The target was a VOC family protein from Pseudomonas.

Target sequence: MIGYVMLGVDDLSKAREFYDPLLAKLGAIPGDWSSERSTFYVSQPGKPMFAITKPYDGEPASAGNGTMVALPCASPALVDDIYAWVLANGASDEGAPGERGGEGSGFYGCYFRDALGNKLCVFNYAA

Starting nanobody (VHH) binder, numbered sequentially along the chain: EVQLVESGGGVVQPGGSLRLSCVASRIDFSKRVMAWYRQTPGNQRDWLATINSNDFSNYADSVKGRFTVSRDNAKNTVYLQMNSLRPEDTALYYCRDLIYNYWGQGTLVTVSS

Predicted starting complex, target first:
């Protein structure tokens, strides 16, 4: 359904210090759509992409109030590891790992913001 | 403790080739995402290539078509094959485990006649 999502950053090189390891933990690497302005992360050709970009209009980037990107990951243990890593590497805490949506939902996630304030969720969903 | 050890650097003429190796110890290497970077004096480390656990890889535009990243999980090793080397490829080359943010100490490549 989603082809890609795109979040604004001011300094692409600096933002990649955070996002390259984060997306690598989810199996994604910089892909062919990447340029001097944007990095598109993809796990393999034809899969949905996550992107960071300098804004097209050249103005400072800002976080969108009410916007969040949720990224699936392979296990609850990896959710815990990512949460610890992002908080040690400049993210702001928005919710420790835990079940959401009530007991038995199968959703286990954490929430954080990058240095610009973009909100992210990393989660595992048990089928 | 996890260690990443690069090797294979040296002096080579323009147009030549080198193969760099990075051996990882004491990790589940098959699940790691490994990357190569280089650094010239006075500059930040530049990303060159990344290979994920499924052998999907990609490259910075400056090296695409000349450099190839590969891995051998049985040997806990990631490789960078560098062909058609140019003087501007002279740098200290690092490998990196992106899952745990480990870096090697680097291996020097000098391209000059």
């Amino acid at each position: 359904m989603i082809g890609y999502v795109m979040l604004g950053v001011d300094d692409l090189s600096k933002a990649r210090e955070f996002y390259d390891p984060l997306l690598a933990k989810l199996g994604a690497i910089p892909g062919d759509w990447s340029s001097e302005r944007s990095t598109f992360y993809v796990s393999q050709p034809g899969k949905p992409m996550f992107a960071i970009t300098k804004p097209y209009d050249g103005e400072p980037a800002s976080a969108g109030n009410g916007t969040m990107v949720a990224l699936p990951c392979a296990s609850p243990a990896l959710v815990d590891d990512i949460y610890a890593w992002v908080l040690a590497n400049g993210a702001s805490d928005e919710g420790a790992p835990g079940e959401r949506g009530g007991e038995g939902s199968g959703f286990y996630g954490c929430y954080f913001r990058d240095a610009l304030g973009n909100k992210l969720c990393v989660f595992n969903y048990a089928a | 403790e996890v260690q990443l050890v690069e090797s294979g650097g040296g002096v080579v003429q323009p147009g030549g080739s080198l193969r760099l190796s990075c051996v990882a110890s004491r990790i589940d290497f098959s699940k790691r995402v490994m990357a190569w970077y280089r650094q010239t004096p006075g500059n930040q480390r530049d990303w060159l290539a990344t290979i994920n656990s499924n052998d999907f890889s990609n490259y910075a535009d400056s090296v695409k078509g000349r450099f190839t990243v590969s891995r051998d999980n049985a040997k806990n090793t990631v490789y960078l094959q560098m062909n058609s080397l140019r003087p501007e490829d002279t740098a200290l080359y690092y490998c990196r485990d992106l899952i745990y943010n480990y870096w090697g100490q680097g291996t020097l490549v000098t391209v000059s006649s």

All structures and effects were computed rather than measured, with each effect derived by comparing predicted interfaces.

The first candidate carried I99Y in the binder's CDR3. The original isoleucine packed against target K25 and hydrogen-bonded to it through its own backbone. With I99Y, predicted binding to the target moved downward. The variant could not be placed reliably on the target, so no new contacts were available to explain the decline, and the starting design remained the baseline.

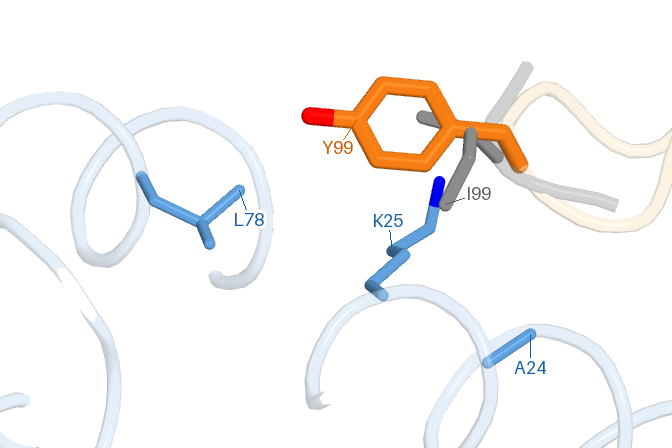
I99Y near target A24, K25 and L78, with the old side chain in gray, the new one in orange and target residues in blue. In every panel, a dashed line is a polar contact in that particular model; the discussion ignores those that don't recur across predictions.

The next substitution, N101I, replaced a CDR3 asparagine that only grazed target W85. The sequence containing N101I was predicted to bind the target far more loosely and was not kept. Its binding geometry was uncertain. Isoleucine has no side-chain hydrogen-bonding groups, and the result suggested that a polar residue suited this position despite the nearby tryptophan.

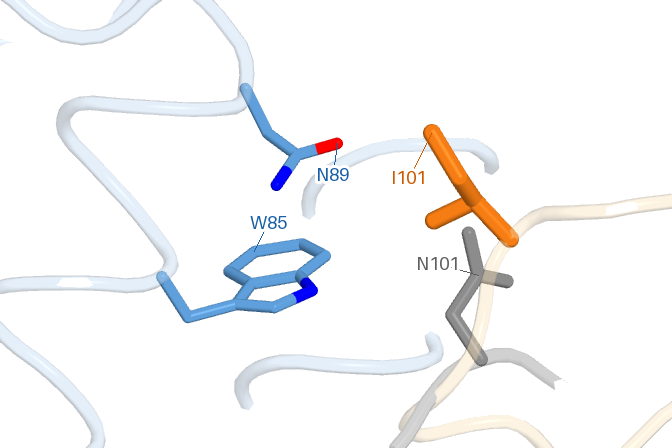
N101I with target W85 and N89.

In CDR1, R32S exchanged a long, positively charged arginine, which had no consistent target contact, for a small serine. Predicted affinity following R32S turned out higher, and this candidate became the baseline. S32 also lacked a consistent contact, but the binder shifted on the target. Binder V33 moved from target A24 to G27, binder N54 gained a hydrogen bond to the target S43 backbone and packing against Q44, and binder W47 lost its packing on target R16 and P30. The benefit was probably indirect, arising from how the neighboring loops were seated.

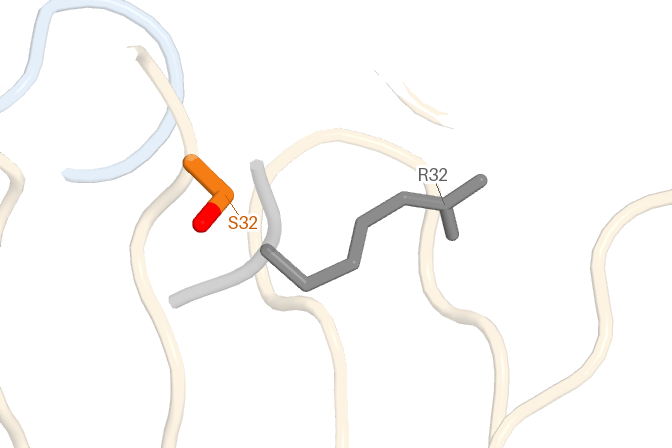
R32S, with no target residue close enough to be drawn.

N101I was then applied to the new baseline, in which binder N101 made no persistent contact with the target. The direction of predicted binding was downward, and the asparagine stayed. No dependable arrangement of the complex emerged, and the loss could not be traced to any broken contact.

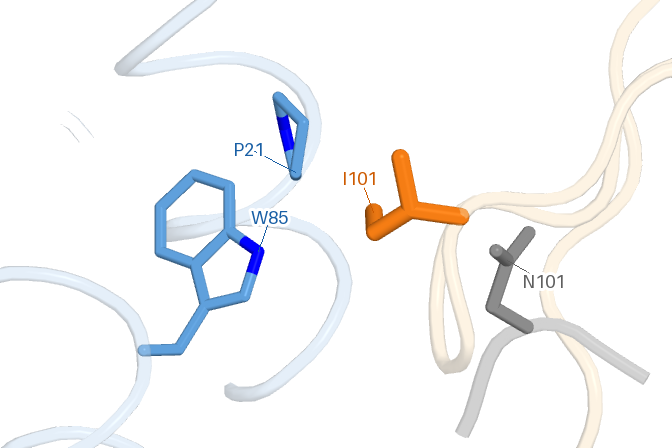
N101I on the R32S background, with target P21 and W85.

I99E placed a negative charge where the binder's isoleucine packed against target K25 and L78 and formed a backbone hydrogen bond to K25. This sequence was predicted to bind far more loosely than the baseline, and its position on the target was unresolved. Although glutamate can pair with lysine, the site probably called for nonpolar surface against the leucine and the hydrocarbon stem of the lysine.

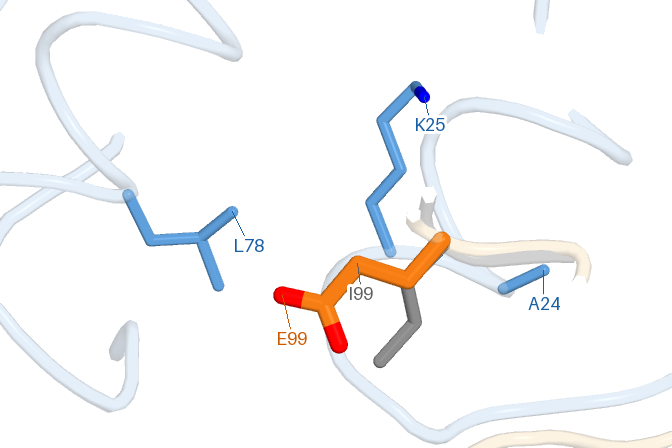
I99E laid onto the baseline pose, with target A24, K25 and L78.

In CDR2, N58Q lengthened by one methylene a side chain that hydrogen-bonded to the backbone of target P30. Computed affinity following N58Q proved far lower, and no trustworthy pose was obtained. Because the amide group was conserved, length was the likely problem: the space beside target P30 may not have accommodated a larger residue.

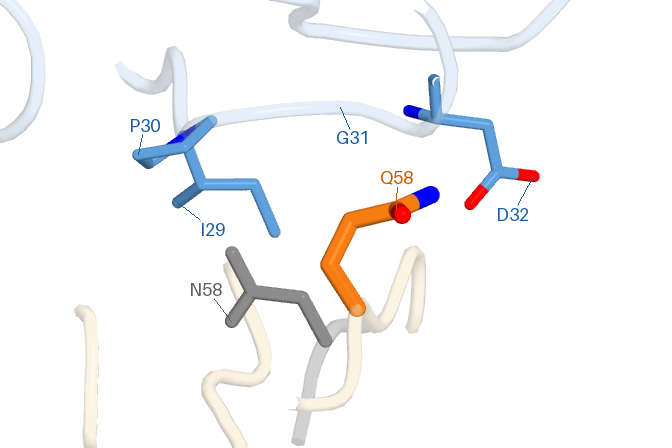
N58Q with target I29, P30, G31 and D32.

F56H altered the CDR2 phenylalanine that lay against target I29, G31, V42 and P45. Predicted binding moved sharply downward, and the variant had no well-defined placement. Histidine retains a flat ring but is smaller and more polar, which presumably made it a poor partner for this largely hydrophobic patch.

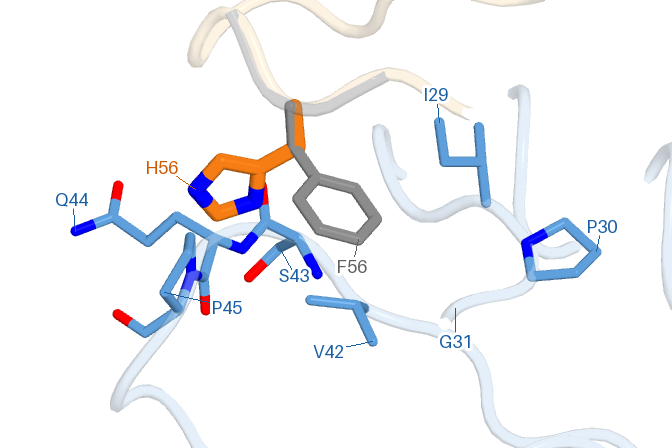
F56H laid onto the baseline pose, with target residues including I29, G31, V42 and P45.

Y100G removed the CDR3 side chain that packed against target L78. The sequence containing Y100G was expected to bind far more loosely, and its contacts could not be assigned with confidence. Loss of the tyrosine's interactions may have been compounded by the backbone flexibility that glycine brings to a loop.

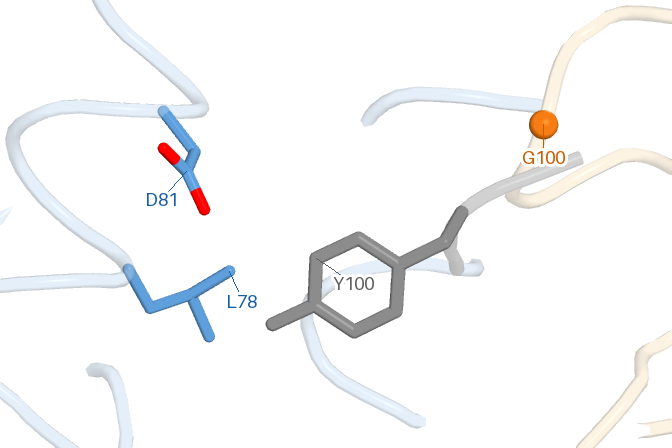
Y100G with target L78 and D81.

The next candidate carried N54T in CDR2. In the baseline, N54 hydrogen-bonded to the backbone of target S43, and it both hydrogen-bonded to and packed against target Q44. Modelled affinity following N54T turned out far lower, with no reliable structure for the complex. Threonine is polar but shorter and branched near the backbone, so it probably could not reproduce the reach of the asparagine amide.

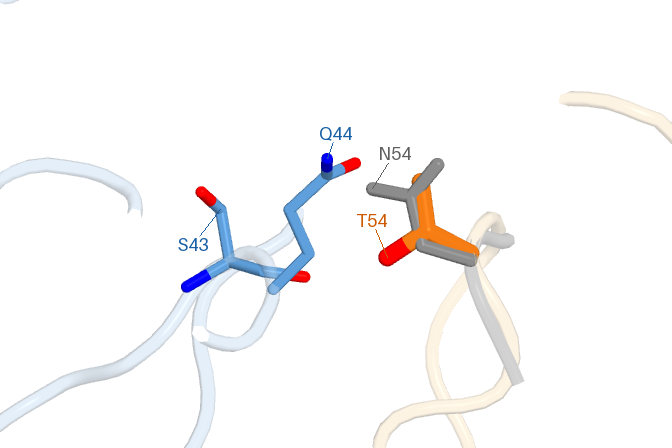
N54T laid onto the baseline pose, with target S43 and Q44.

Y100F deleted only the hydroxyl from the binder tyrosine that rested on target L78. The predicted effect on binding was steeply downward, and the binder's orientation became uncertain. Packing against leucine did not explain this, since phenylalanine keeps the ring. Taken with Y100G, the result suggested that this baseline depended on the whole tyrosine, including its polar tip.

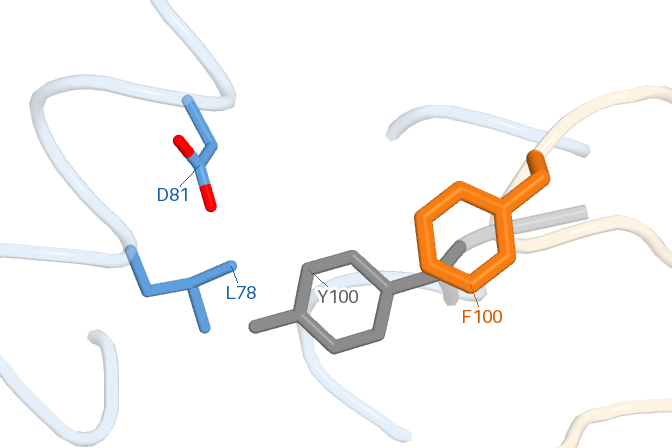
Y100F with target L78 and D81.

F56R substituted a flexible, charged side chain for the binder ring that covered target I29, G31, V42 and P45. The resulting sequence was predicted to bind far more loosely and could not be positioned with any certainty. As with histidine, the likely cause was a polar group facing a nonpolar surface, here with the added cost of burying a charge.

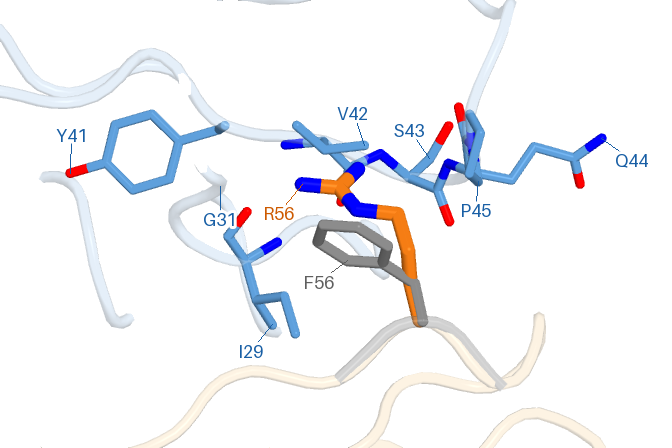
F56R laid onto the baseline pose, with target residues including I29, G31, V42 and P45.

L98V shortened the CDR3 leucine that packed against target A24. Predicted affinity following L98V came out lower. V98 only brushed A24, and binder Y100 lost its packing on target L78. Valine preserved the hydrophobic character but apparently lacked the reach, and the disturbance seemed to extend along the loop.

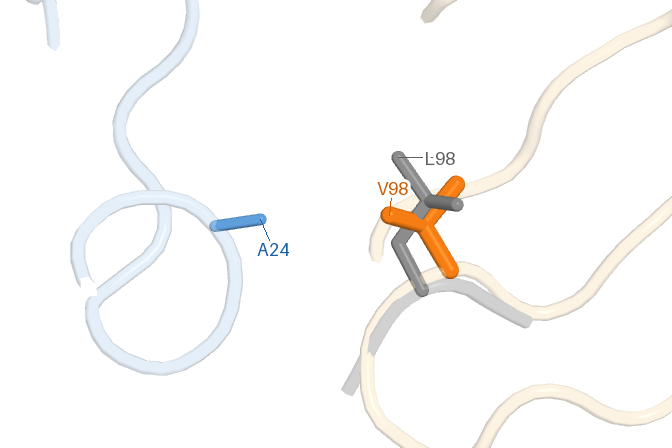
L98V with target A24.

S57T added a methyl group to a CDR2 serine in marginal contact with target I29. Computed binding shifted strongly downward, and no credible pose was found. So slight a contact did not account for the size of the loss, although extra bulk between binder F56 and N58 may have disturbed how those neighbors met the target.

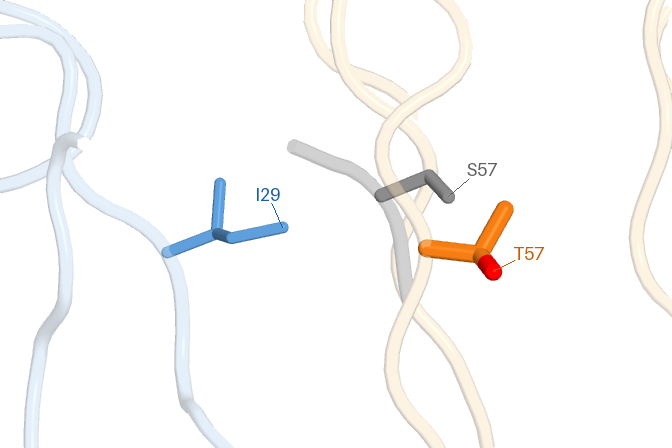
S57T with target I29.

S57Y introduced a large aromatic ring at the same serine, on the fringe of target I29. The sequence containing S57Y was predicted to bind far more loosely, leaving the R32S design as the baseline. The variant's contacts were indeterminate. Threonine and tyrosine both retain a hydroxyl, so the serine's small size was probably what mattered.

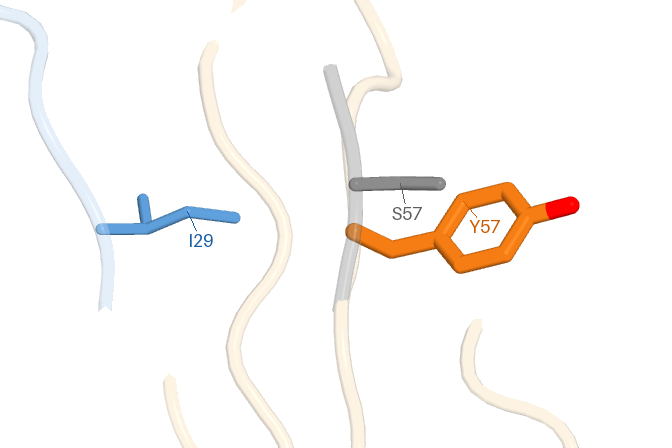
S57Y with target I29.

N58G removed the binder side chain that hydrogen-bonded to the backbone of target P30. Predicted affinity following N58G turned out higher, and the substitution joined R32S in the baseline. G58 made only glancing contact with target I29 and P30, and the pose shifted again. Binder W47 regained its packing on target R16 and P30, and binder V33 returned from target G27 to A24, while binder N54 gave up its hydrogen bond to the target S43 backbone and its packing on Q44. Together with N58Q, this suggested that room at position 58 was worth more than the hydrogen bond.

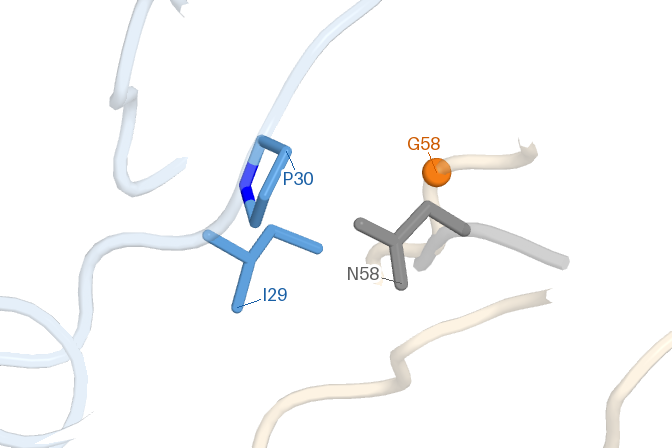
N58G with target I29 and P30.

On this baseline, F56G removed the binder ring that packed against target I29, V42, S43, Q44 and P45. Predicted binding fell steeply, and the complex had no dependable geometry. Glycine presumably left the patch uncovered, in line with the histidine and arginine results, which also pointed to a need for a large nonpolar side chain.

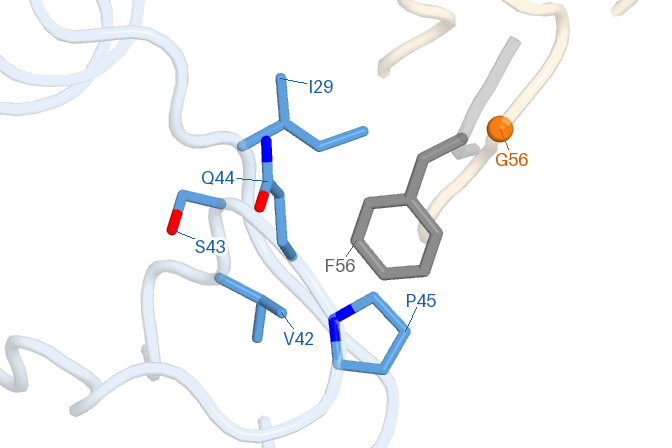
F56G with target I29, V42, S43, Q44 and P45.

I99L exchanged the binder's isoleucine for its isomer. In this baseline, I99 packed against target A24 and K25 and made a backbone hydrogen bond to K25. The sequence containing I99L was predicted to bind more loosely and was set aside. L99 preserved all of these contacts, so they did not explain the decline; the altered branching may simply have fitted less closely.

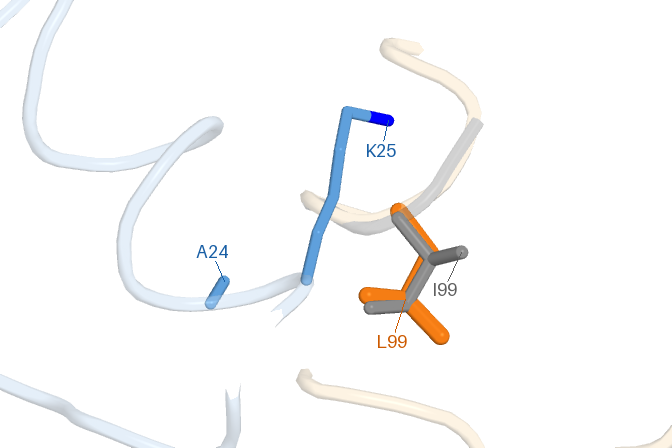
I99L with target A24 and K25.

S57T was tested again with glycine now at position 58, while binder S57 still made only light contact with target I29. Modelled affinity following S57T proved lower, and the serine was retained. T57 touched I29 just as lightly. The penalty was milder than before, but the added methyl gained no evident packing and may have constrained the loop.

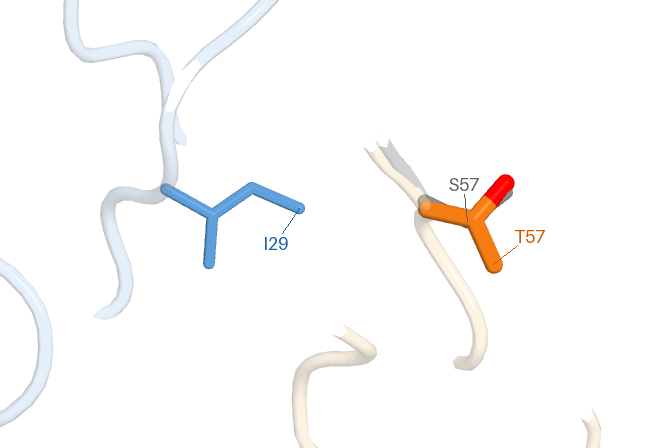
S57T on the R32S and N58G background, with target I29.

I99Y was likewise applied to the baseline carrying R32S and N58G, where binder I99 lay against target A24 and K25 and its backbone hydrogen-bonded to K25. Predicted binding moved upward, and the substitution was kept. Y99 packed against K25, while the backbone hydrogen bond to that lysine now came from binder L98. Binder N101 also gained hydrogen bonds to target K25 and W85. The tyrosine appeared to reseat CDR3 so that its neighbors engaged the target. Because I99Y had lowered predicted affinity in the starting design, its benefit evidently depended on R32S, N58G or both.

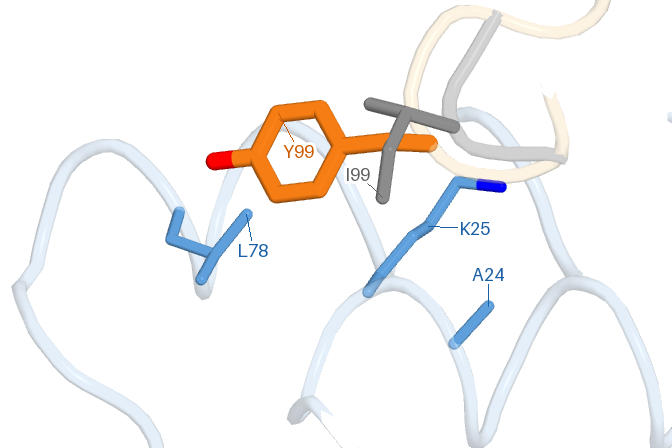
I99Y on the R32S and N58G background, with target A24, K25 and L78.

The best design overall combined R32S, N58G and I99Y. It was predicted to bind far better than the starting design, and its interface was modelled with confidence.

Final sequence: EVQLVESGGGVVQPGGSLRLSCVASRIDFSKSVMAWYRQTPGNQRDWLATINSNDFSGYADSVKGRFTVSRDNAKNTVYLQMNSLRPEDTALYYCRDLYYNYWGQGTLVTVSS

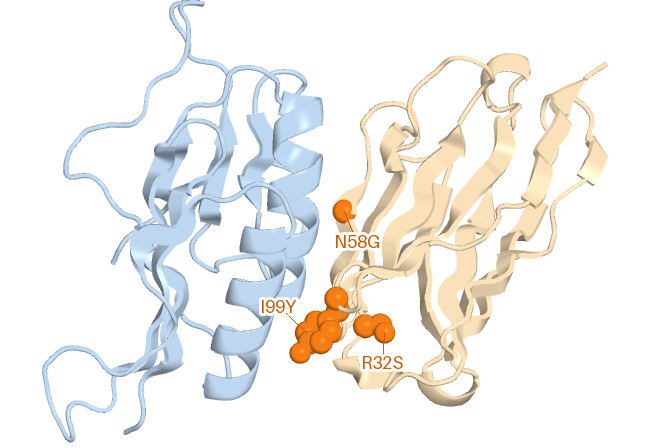
The whole final complex, with the target in pale blue, the binder in pale orange and the side chains that differ from the start as orange spheres.

The predictions favored a binder that engaged the target's loops through CDR2 and its helices through CDR3. In CDR2, they called for a large hydrophobic ring at F56, covering target I29 and V42 through P45, followed by small residues, serine at 57 and glycine at 58. Binder T50 packed against target I29, N52 hydrogen-bonded to the backbone of target G27 and S43, framework W47 lay on target R16 and P30, and CDR1 V33 met target A24, although none of these binder positions was varied. Serine was preferred to arginine at binder position 32, apparently through its influence on the pose.

In CDR3, the predictions favored the reach of leucine at 98, against target D20, P21 and A24, with its backbone bonded to target K25. They also favored tyrosine at 99 against that lysine, once R32S and N58G were present, and a polar asparagine at 101 for hydrogen bonds to target K25 and W85.

They disfavored polar, charged or absent side chains at binder position 56, added bulk at 57 or 58, valine at 98, glutamate or leucine at 99, and isoleucine at 101. Replacing N54 or Y100 was also costly in the intermediate pose, the only one in which they were tested. Even conservative substitutions were predicted to weaken binding, and the favored ones appeared to work mainly by letting other binder residues meet the target.